# Substitutions in a minibinder against a Photobacterium PadR regulator

The binder covers a mostly helical surface on a PadR family transcriptional regulator from Photobacterium, where aromatic and aliphatic side chains lie beside polar and positively charged ones.

Target sequence: MIIKSELQRTILLFLTEKDMTGYEMMKSLMSSRVWSSRHQQIYRELNALKAAGHVHFNLVAQEGKPDKKVYSLSDIGRCAVSMFSKQTDVKEIAYHSESTVMLKAGNPRYFLALKDKLTVDIEALELELPKIEDEIEYAIAYRQLSLMKAEYQYADAALVTIESINYQQQQQLSEVA

Starting 63-residue minibinder: MTAEEKEDELESMFDEYMDNGDKEKFKKELSKFAKKEGFSEEDKELAKFAYGMDDDFLAEVLV

Backbone model:
């Protein structure tokens, strides 16, 4: 059983930890660093998992309220989690970014703005990081911090590259005979 | 209103309901929202999935 969607695999992993209402699932997935998505996409992927037999729901009675739907893994879903938890196939890494397009365009102001944004985001995550108690959540947040710092270094290098090209072009114009 | 803005607003109304337990205020605000912004079949399916709004509740609110 191969679950190709990252969002579907994340949904199944959350359900291994506990059964969830749709509300709980949305709150967890919209704030997750594992894989996040928005309301309708979460609904559509959960519905696809249900149609494929990986999850099901039970109605749970509530006093004075309509029954709530509580989603849980089926036996097939548990098997799928066991299988993809052992998978070692590494997918091709995508390195495309708006910042590489902006470097090709020679746009130095984009990289100045990028550094300003990253400064704020890095500082915020550095304040959050020591408060994270779960070891896996910490490791994922640390990965994000590392990527932001690397992007900051890239922004500096991009500015140097753009300035070097501009200097060479100015020097060529000055040497025209 | 974009689809994402509608999703965010619906969530905000439900979060308030979860905090204060005021079902009648929630019904009133939802009805007002639906009349102003519309409430598609896709919106209804999300409401059923995420917020436990069954068909009877939605029929009452979406007059």

The binder's first and third helices face this surface, notably target residues Y23, M26, K27 and the stretch from R38 to L46. All structures and outcomes here are computed, not measured. Each mutant is built on and compared with the baseline, the best design so far.

## L46F and A50M

Q: What happens when the binder's third helix takes L46F and A50M?

A: The pair is predicted to strengthen binding greatly and becomes the baseline. Binder L46 touched target H39 and Q40; phenylalanine also reaches M26 and Y43. Methionine keeps alanine's contact with target M26 and backbone hydrogen bond to Y23, adding G22, Y43 and L46.

Larger nonpolar groups probably fill this hydrophobic patch better, outweighing the loss of binder E42's salt bridge to target R44 and binder E45's hydrogen bond to target Y43. Neither substitution can be credited alone.

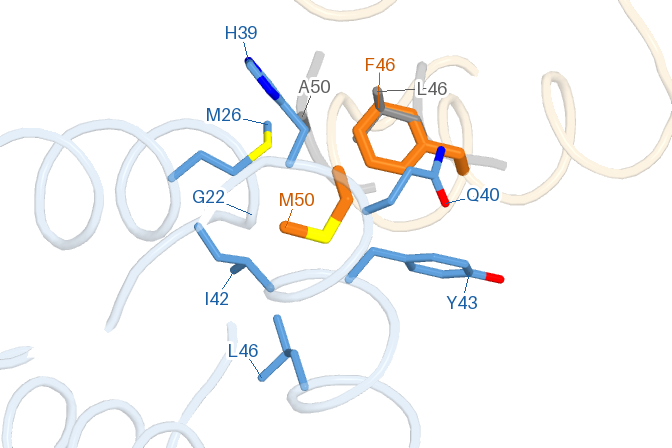
L46F and A50M, with old side chains gray, new ones orange and target residues, including M26, H39, Y43 and L46, blue. These views use one predicted model apiece and draw its polar contacts as dashes; the discussion ignores those that don't recur across predictions.

## E7A and D8E

Q: How do E7A and D8E in the first helix fare?

A: They come out ahead in the prediction and are carried forward. Alanine gives up E7's salt bridge to target R38, hydrogen bond to H39 and contact with Q40, but still touches H39. Position 8 trades its R38 salt bridge for packing on H39. Meanwhile, binder E4 gains hydrogen bonds to target H39, so thinning this cluster of acids may let the helix settle better.

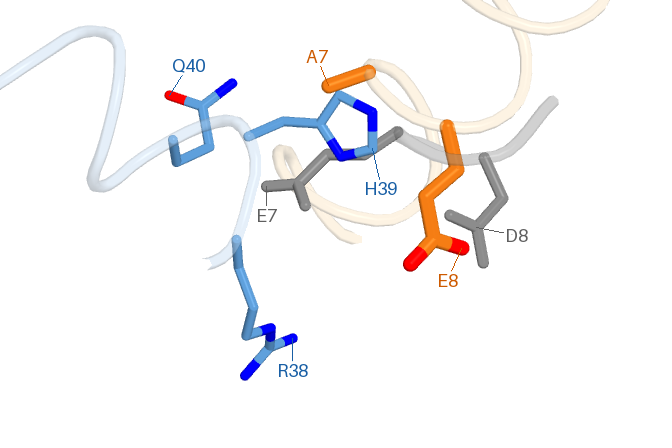
E7A and D8E beside target R38, H39 and Q40.

## E45D

Q: Does shortening a third-helix acid with E45D matter?

A: The prediction is essentially unchanged, so the baseline stays. Both acids only graze target Y43, leaving little to gain or lose.

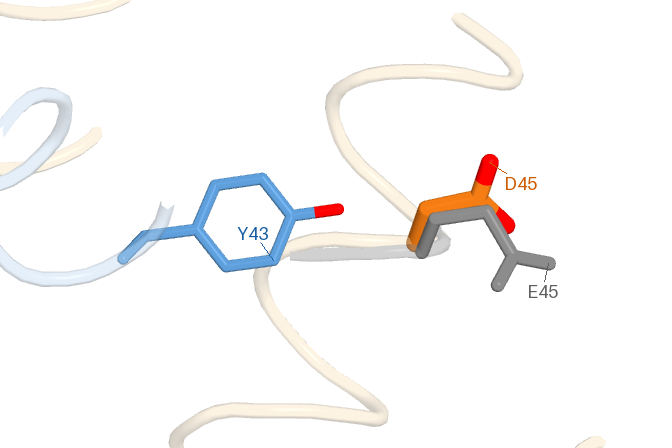
E45D near target Y43.

## Y51F

Q: What follows from removing a third-helix hydroxyl with Y51F?

A: This substitution is computed to be favorable and joins the baseline. Either ring rests against target Y23 and M26, and phenylalanine may suit these largely nonpolar neighbors better. Binder E8 also gains a salt bridge to target R38, though the local contacts do not explain why.

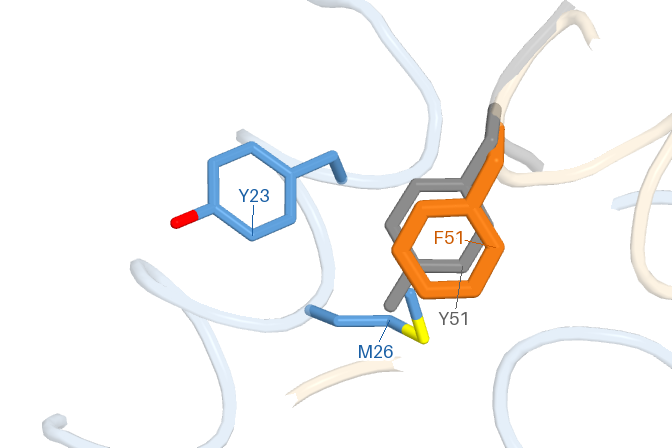
Y51F against target Y23 and M26.

## E11I and E45S

Q: What if two binder acids are replaced through E11I and E45S?

A: The mutant underperforms badly in silico and is dropped. Isoleucine touches target M26 and H39 but cannot reproduce E11's salt bridge to K27 or hydrogen bond to H39. Binder E4 and E8 also lose their bridges to target R38. Serine gains a hydrogen bond to target Y43, so the disrupted charge network is the likelier cause.

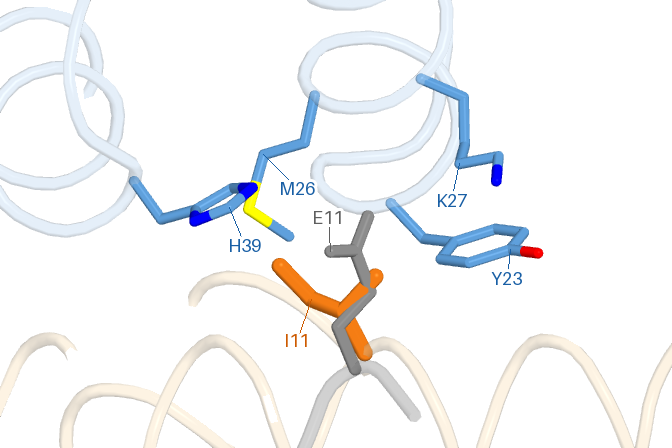
E11I among target Y23, M26, K27 and H39.

## E4Q

Q: How does E4Q, swapping an acid for an amide in the first helix, compare?

A: It is predicted to weaken binding sharply and is not kept. Glutamine still hydrogen-bonds to target H39's side chain and Q40's backbone, but loses the R38 salt bridge and the bond to H39's backbone. Since the two side chains are similar in size, the negative charge appears to matter.

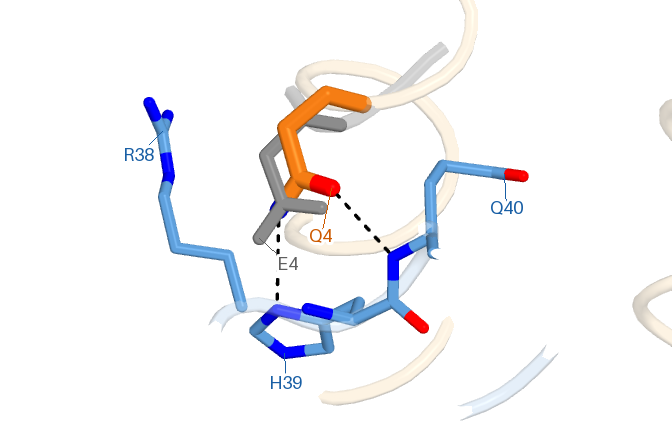
E4Q beside target R38, H39 and Q40.

## E4P and E11H

Q: What do E4P and E11H do together?

A: They fall far behind in the prediction and are discarded. No reliable binding arrangement emerges, so new contacts cannot be read. Both substitutions remove acids that paired with target R38 or K27, and proline may also disturb the helix.

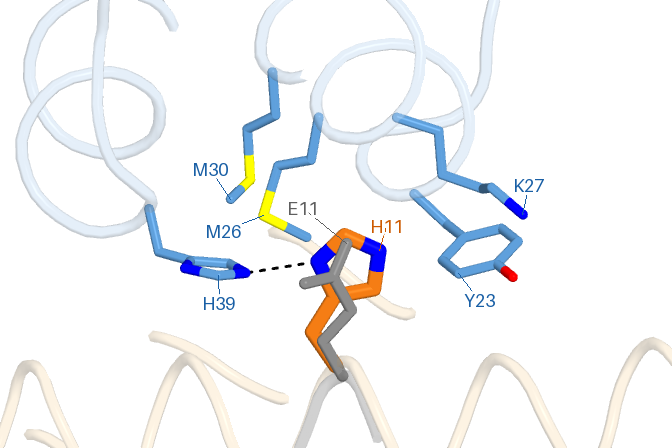
E11H with target Y23, M26, K27 and H39.

## E4Y

Q: What is the effect of an aromatic ring introduced by E4Y?

A: It is computed to be strongly unfavorable, and the baseline stands. The binder's placement becomes uncertain. Tyrosine is bulky and uncharged, so it presumably cannot replace glutamate's bonds to target R38, H39 and Q40.

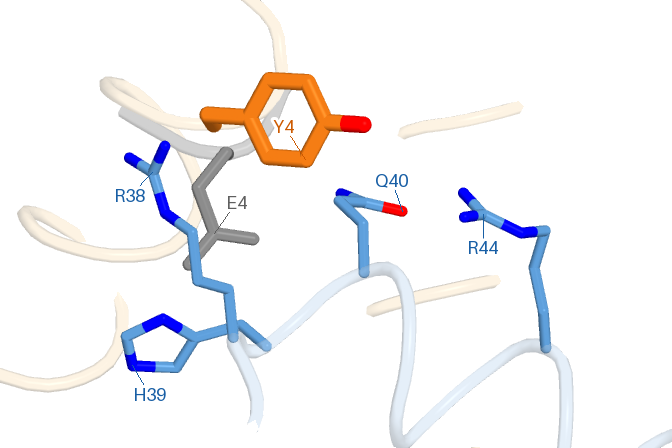
E4Y near target R38, H39, Q40 and R44.

## M18W

Q: How does M18W, further along the first helix, fare?

A: It comes out about level in the prediction and is not adopted. Methionine touched target Y23, whereas tryptophan lies against K65 and P66. One peripheral contact seems to compensate for the other.

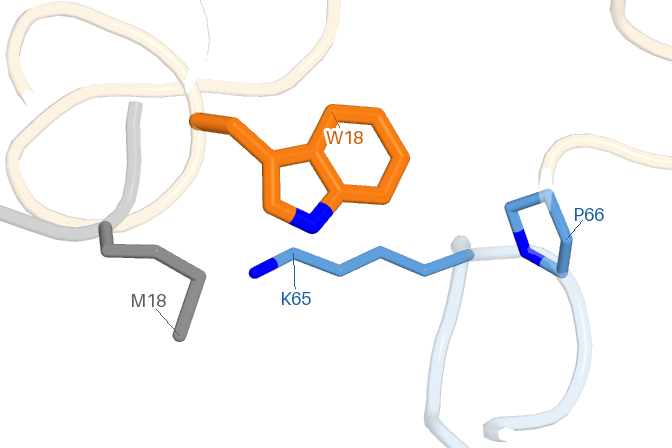
M18W by target K65 and P66, with the old binder laid onto the new pose.

## A3N and F51V

Q: What results from A3N in the first helix with F51V in the third?

A: The pair underperforms by a wide margin in silico and is set aside. Asparagine still touches target Q40, but alanine's backbone hydrogen bond to it disappears. Valine makes no consistent target contact, probably being too short to reach Y23 and M26 as phenylalanine did. Either loss could contribute.

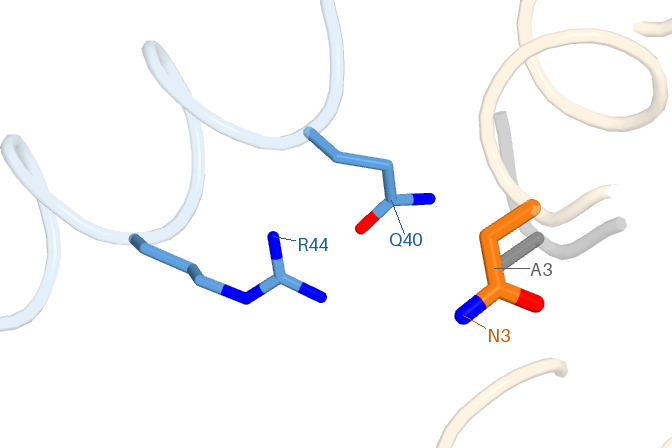
A3N near target Q40 and R44.

## A7K and F49L

Q: Where do A7K and F49L leave the design?

A: Predicted binding weakens greatly, so neither is kept. Leucine retains F49's packing on target Y43, L46 and N47 and its backbone hydrogen bond to Y71, but no longer packs against K50 or Y71. Lysine adds target Q40 to alanine's H39 contact, while binder A3 and F46 lose Q40. Both the smaller side chain at 49 and a positive charge near target R38 are plausible costs.

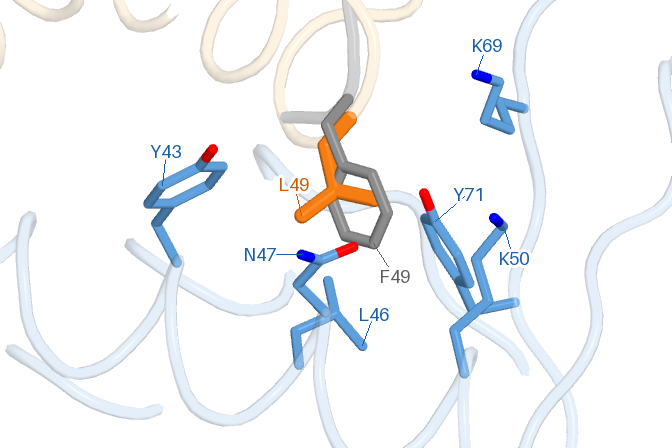
F49L among target Y43, L46, N47, K50 and Y71.

## F49I and M50A

Q: How does the third helix respond to F49I and M50A?

A: This combination is computed to be highly unfavorable and is rejected. The binder shifts position. Isoleucine packs only on target I42, with a backbone hydrogen bond to it, and alanine makes just a backbone hydrogen bond to target Y43. The broad packing of binder F49 and M50 is gone, suggesting that their bulk helps seat the helix.

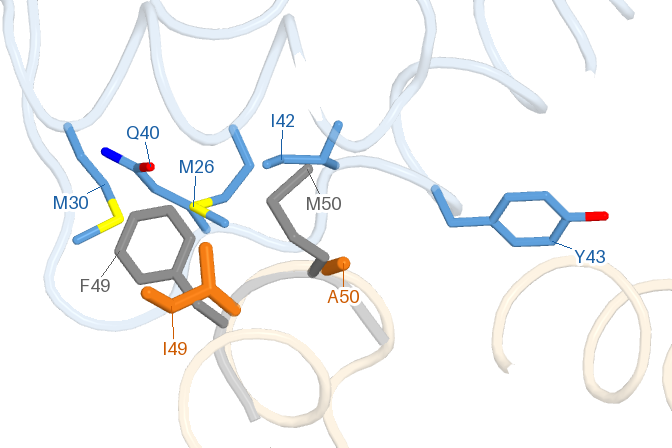
F49I and M50A near target M26, I42 and Y43, with the old binder laid onto the new pose.

## A7Q and M50Q

Q: What about two glutamines, A7Q and M50Q?

A: The mutant lands far behind in the prediction and goes no further. Its docking is too uncertain to assign contacts. A polar amide may be poorly suited to methionine's place against target M26, Y43 and L46, but A7Q could also be responsible.

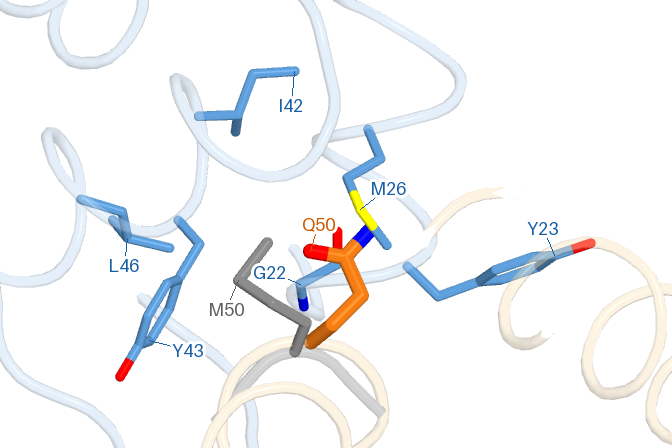
M50Q near target Y23, M26, Y43 and L46, with the mutant laid onto the earlier design's pose.

## A7L and F14I

Q: How do A7L and F14I in the first helix compare with the baseline?

A: They underperform severely in silico and are dropped. No dependable pose is found. Leucine might crowd target H39, where alanine fitted, and isoleucine removes the ring that lay against target Y23.

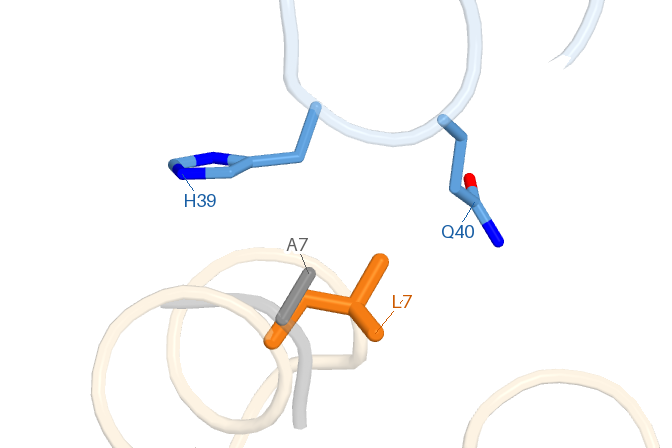
A7L beside target H39 and Q40.

## E4K and F49L

Q: What happens when E4K accompanies F49L?

A: The pair is predicted to weaken binding markedly, leaving the baseline in place. The complex is not modelled with confidence. Lysine would be expected to repel target R38, which glutamate attracted, and leucine again removes the ring that reached target K50 and Y71.

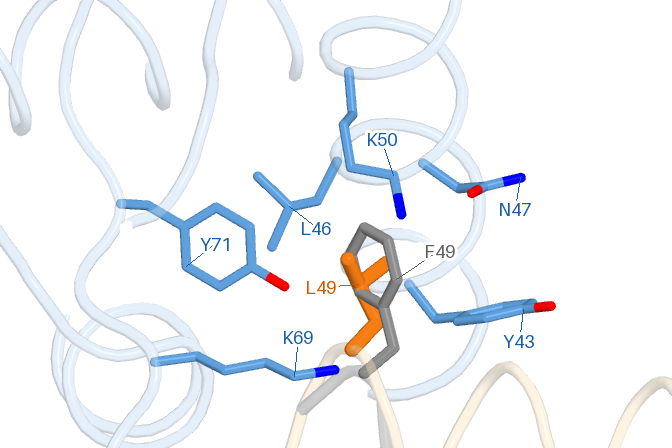
F49L with target Y43, L46, K50 and Y71.

## E45P and F51A

Q: What do E45P and F51A do in the third helix?

A: Together they are computed to be very unfavorable and are not retained. No trustworthy pose results. Although E45 hardly touches the target, proline could distort the helix, and alanine lacks the ring that met target Y23 and M26.

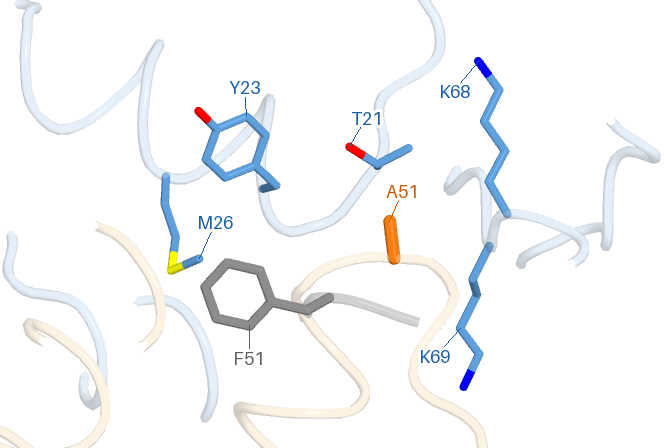
F51A near target Y23 and M26, with the mutant laid onto the earlier design's pose.

## K23E

Q: How does the charge reversal K23E in the binder's second helix fare?

A: It comes out behind in the prediction, and the baseline holds. Lysine lay against target P66; glutamate has no lasting target contact, and the binder sits differently. That small loss does not readily explain the rearrangement.

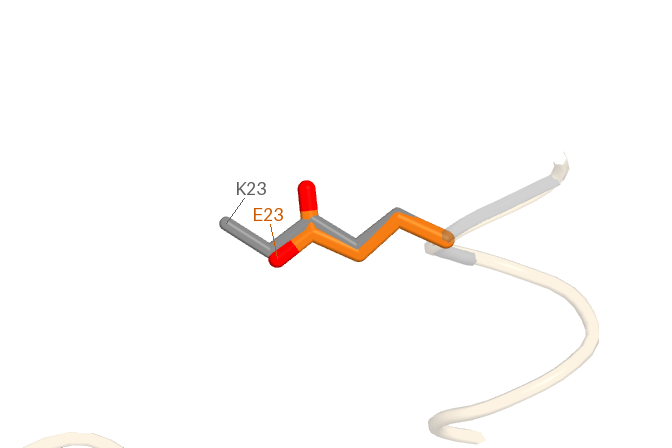
K23E, with the old binder laid onto the new pose and no target residue close enough to draw.

## What this target wants from a binder

The best design is the Y51F mutant, which also carries L46F, A50M, E7A and D8E. It has a confidently modelled interface and far outperforms the starting design in silico.

Final sequence: MTAEEKAEELESMFDEYMDNGDKEKFKKELSKFAKKEGFSEEDKEFAKFMFGMDDDFLAEVLV

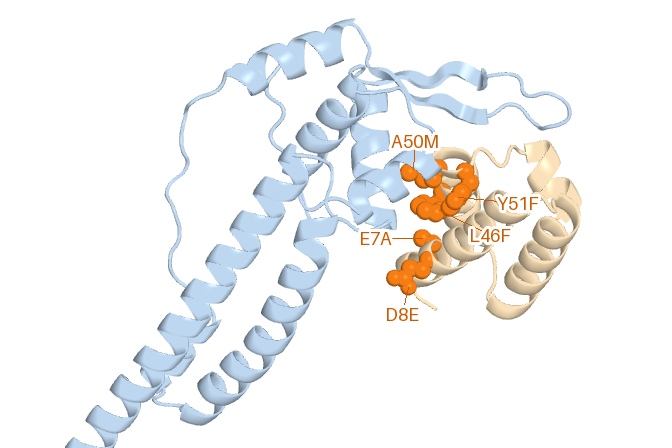
The final complex, target pale blue and binder pale orange, with side chains that differ from the start as orange spheres.

On the third helix, the predictions favor large nonpolar side chains: binder F46, F49, M50 and F51, covering target Y23, M26, Y43, L46 and Y71. On the first helix, they favor acids facing the target's basic residues, with binder E4 and E8 at R38 and E11 and D15 at K27. Binder A7 fits beside target H39, and binder F14 rests on target Y23. The evidence is most direct for E4 and F51, which were changed singly; the rest comes from paired substitutions or contacts alone.

Binder position 18 tolerates tryptophan and position 45 aspartate, without predicted gain. The predictions argue against removing the charge at binder position 4 or reversing it at 23. Less certainly, they disfavor losing the acid at 11, placing long side chains at 7, shrinking positions 49 to 51, making 50 polar, or putting proline in the contact helices.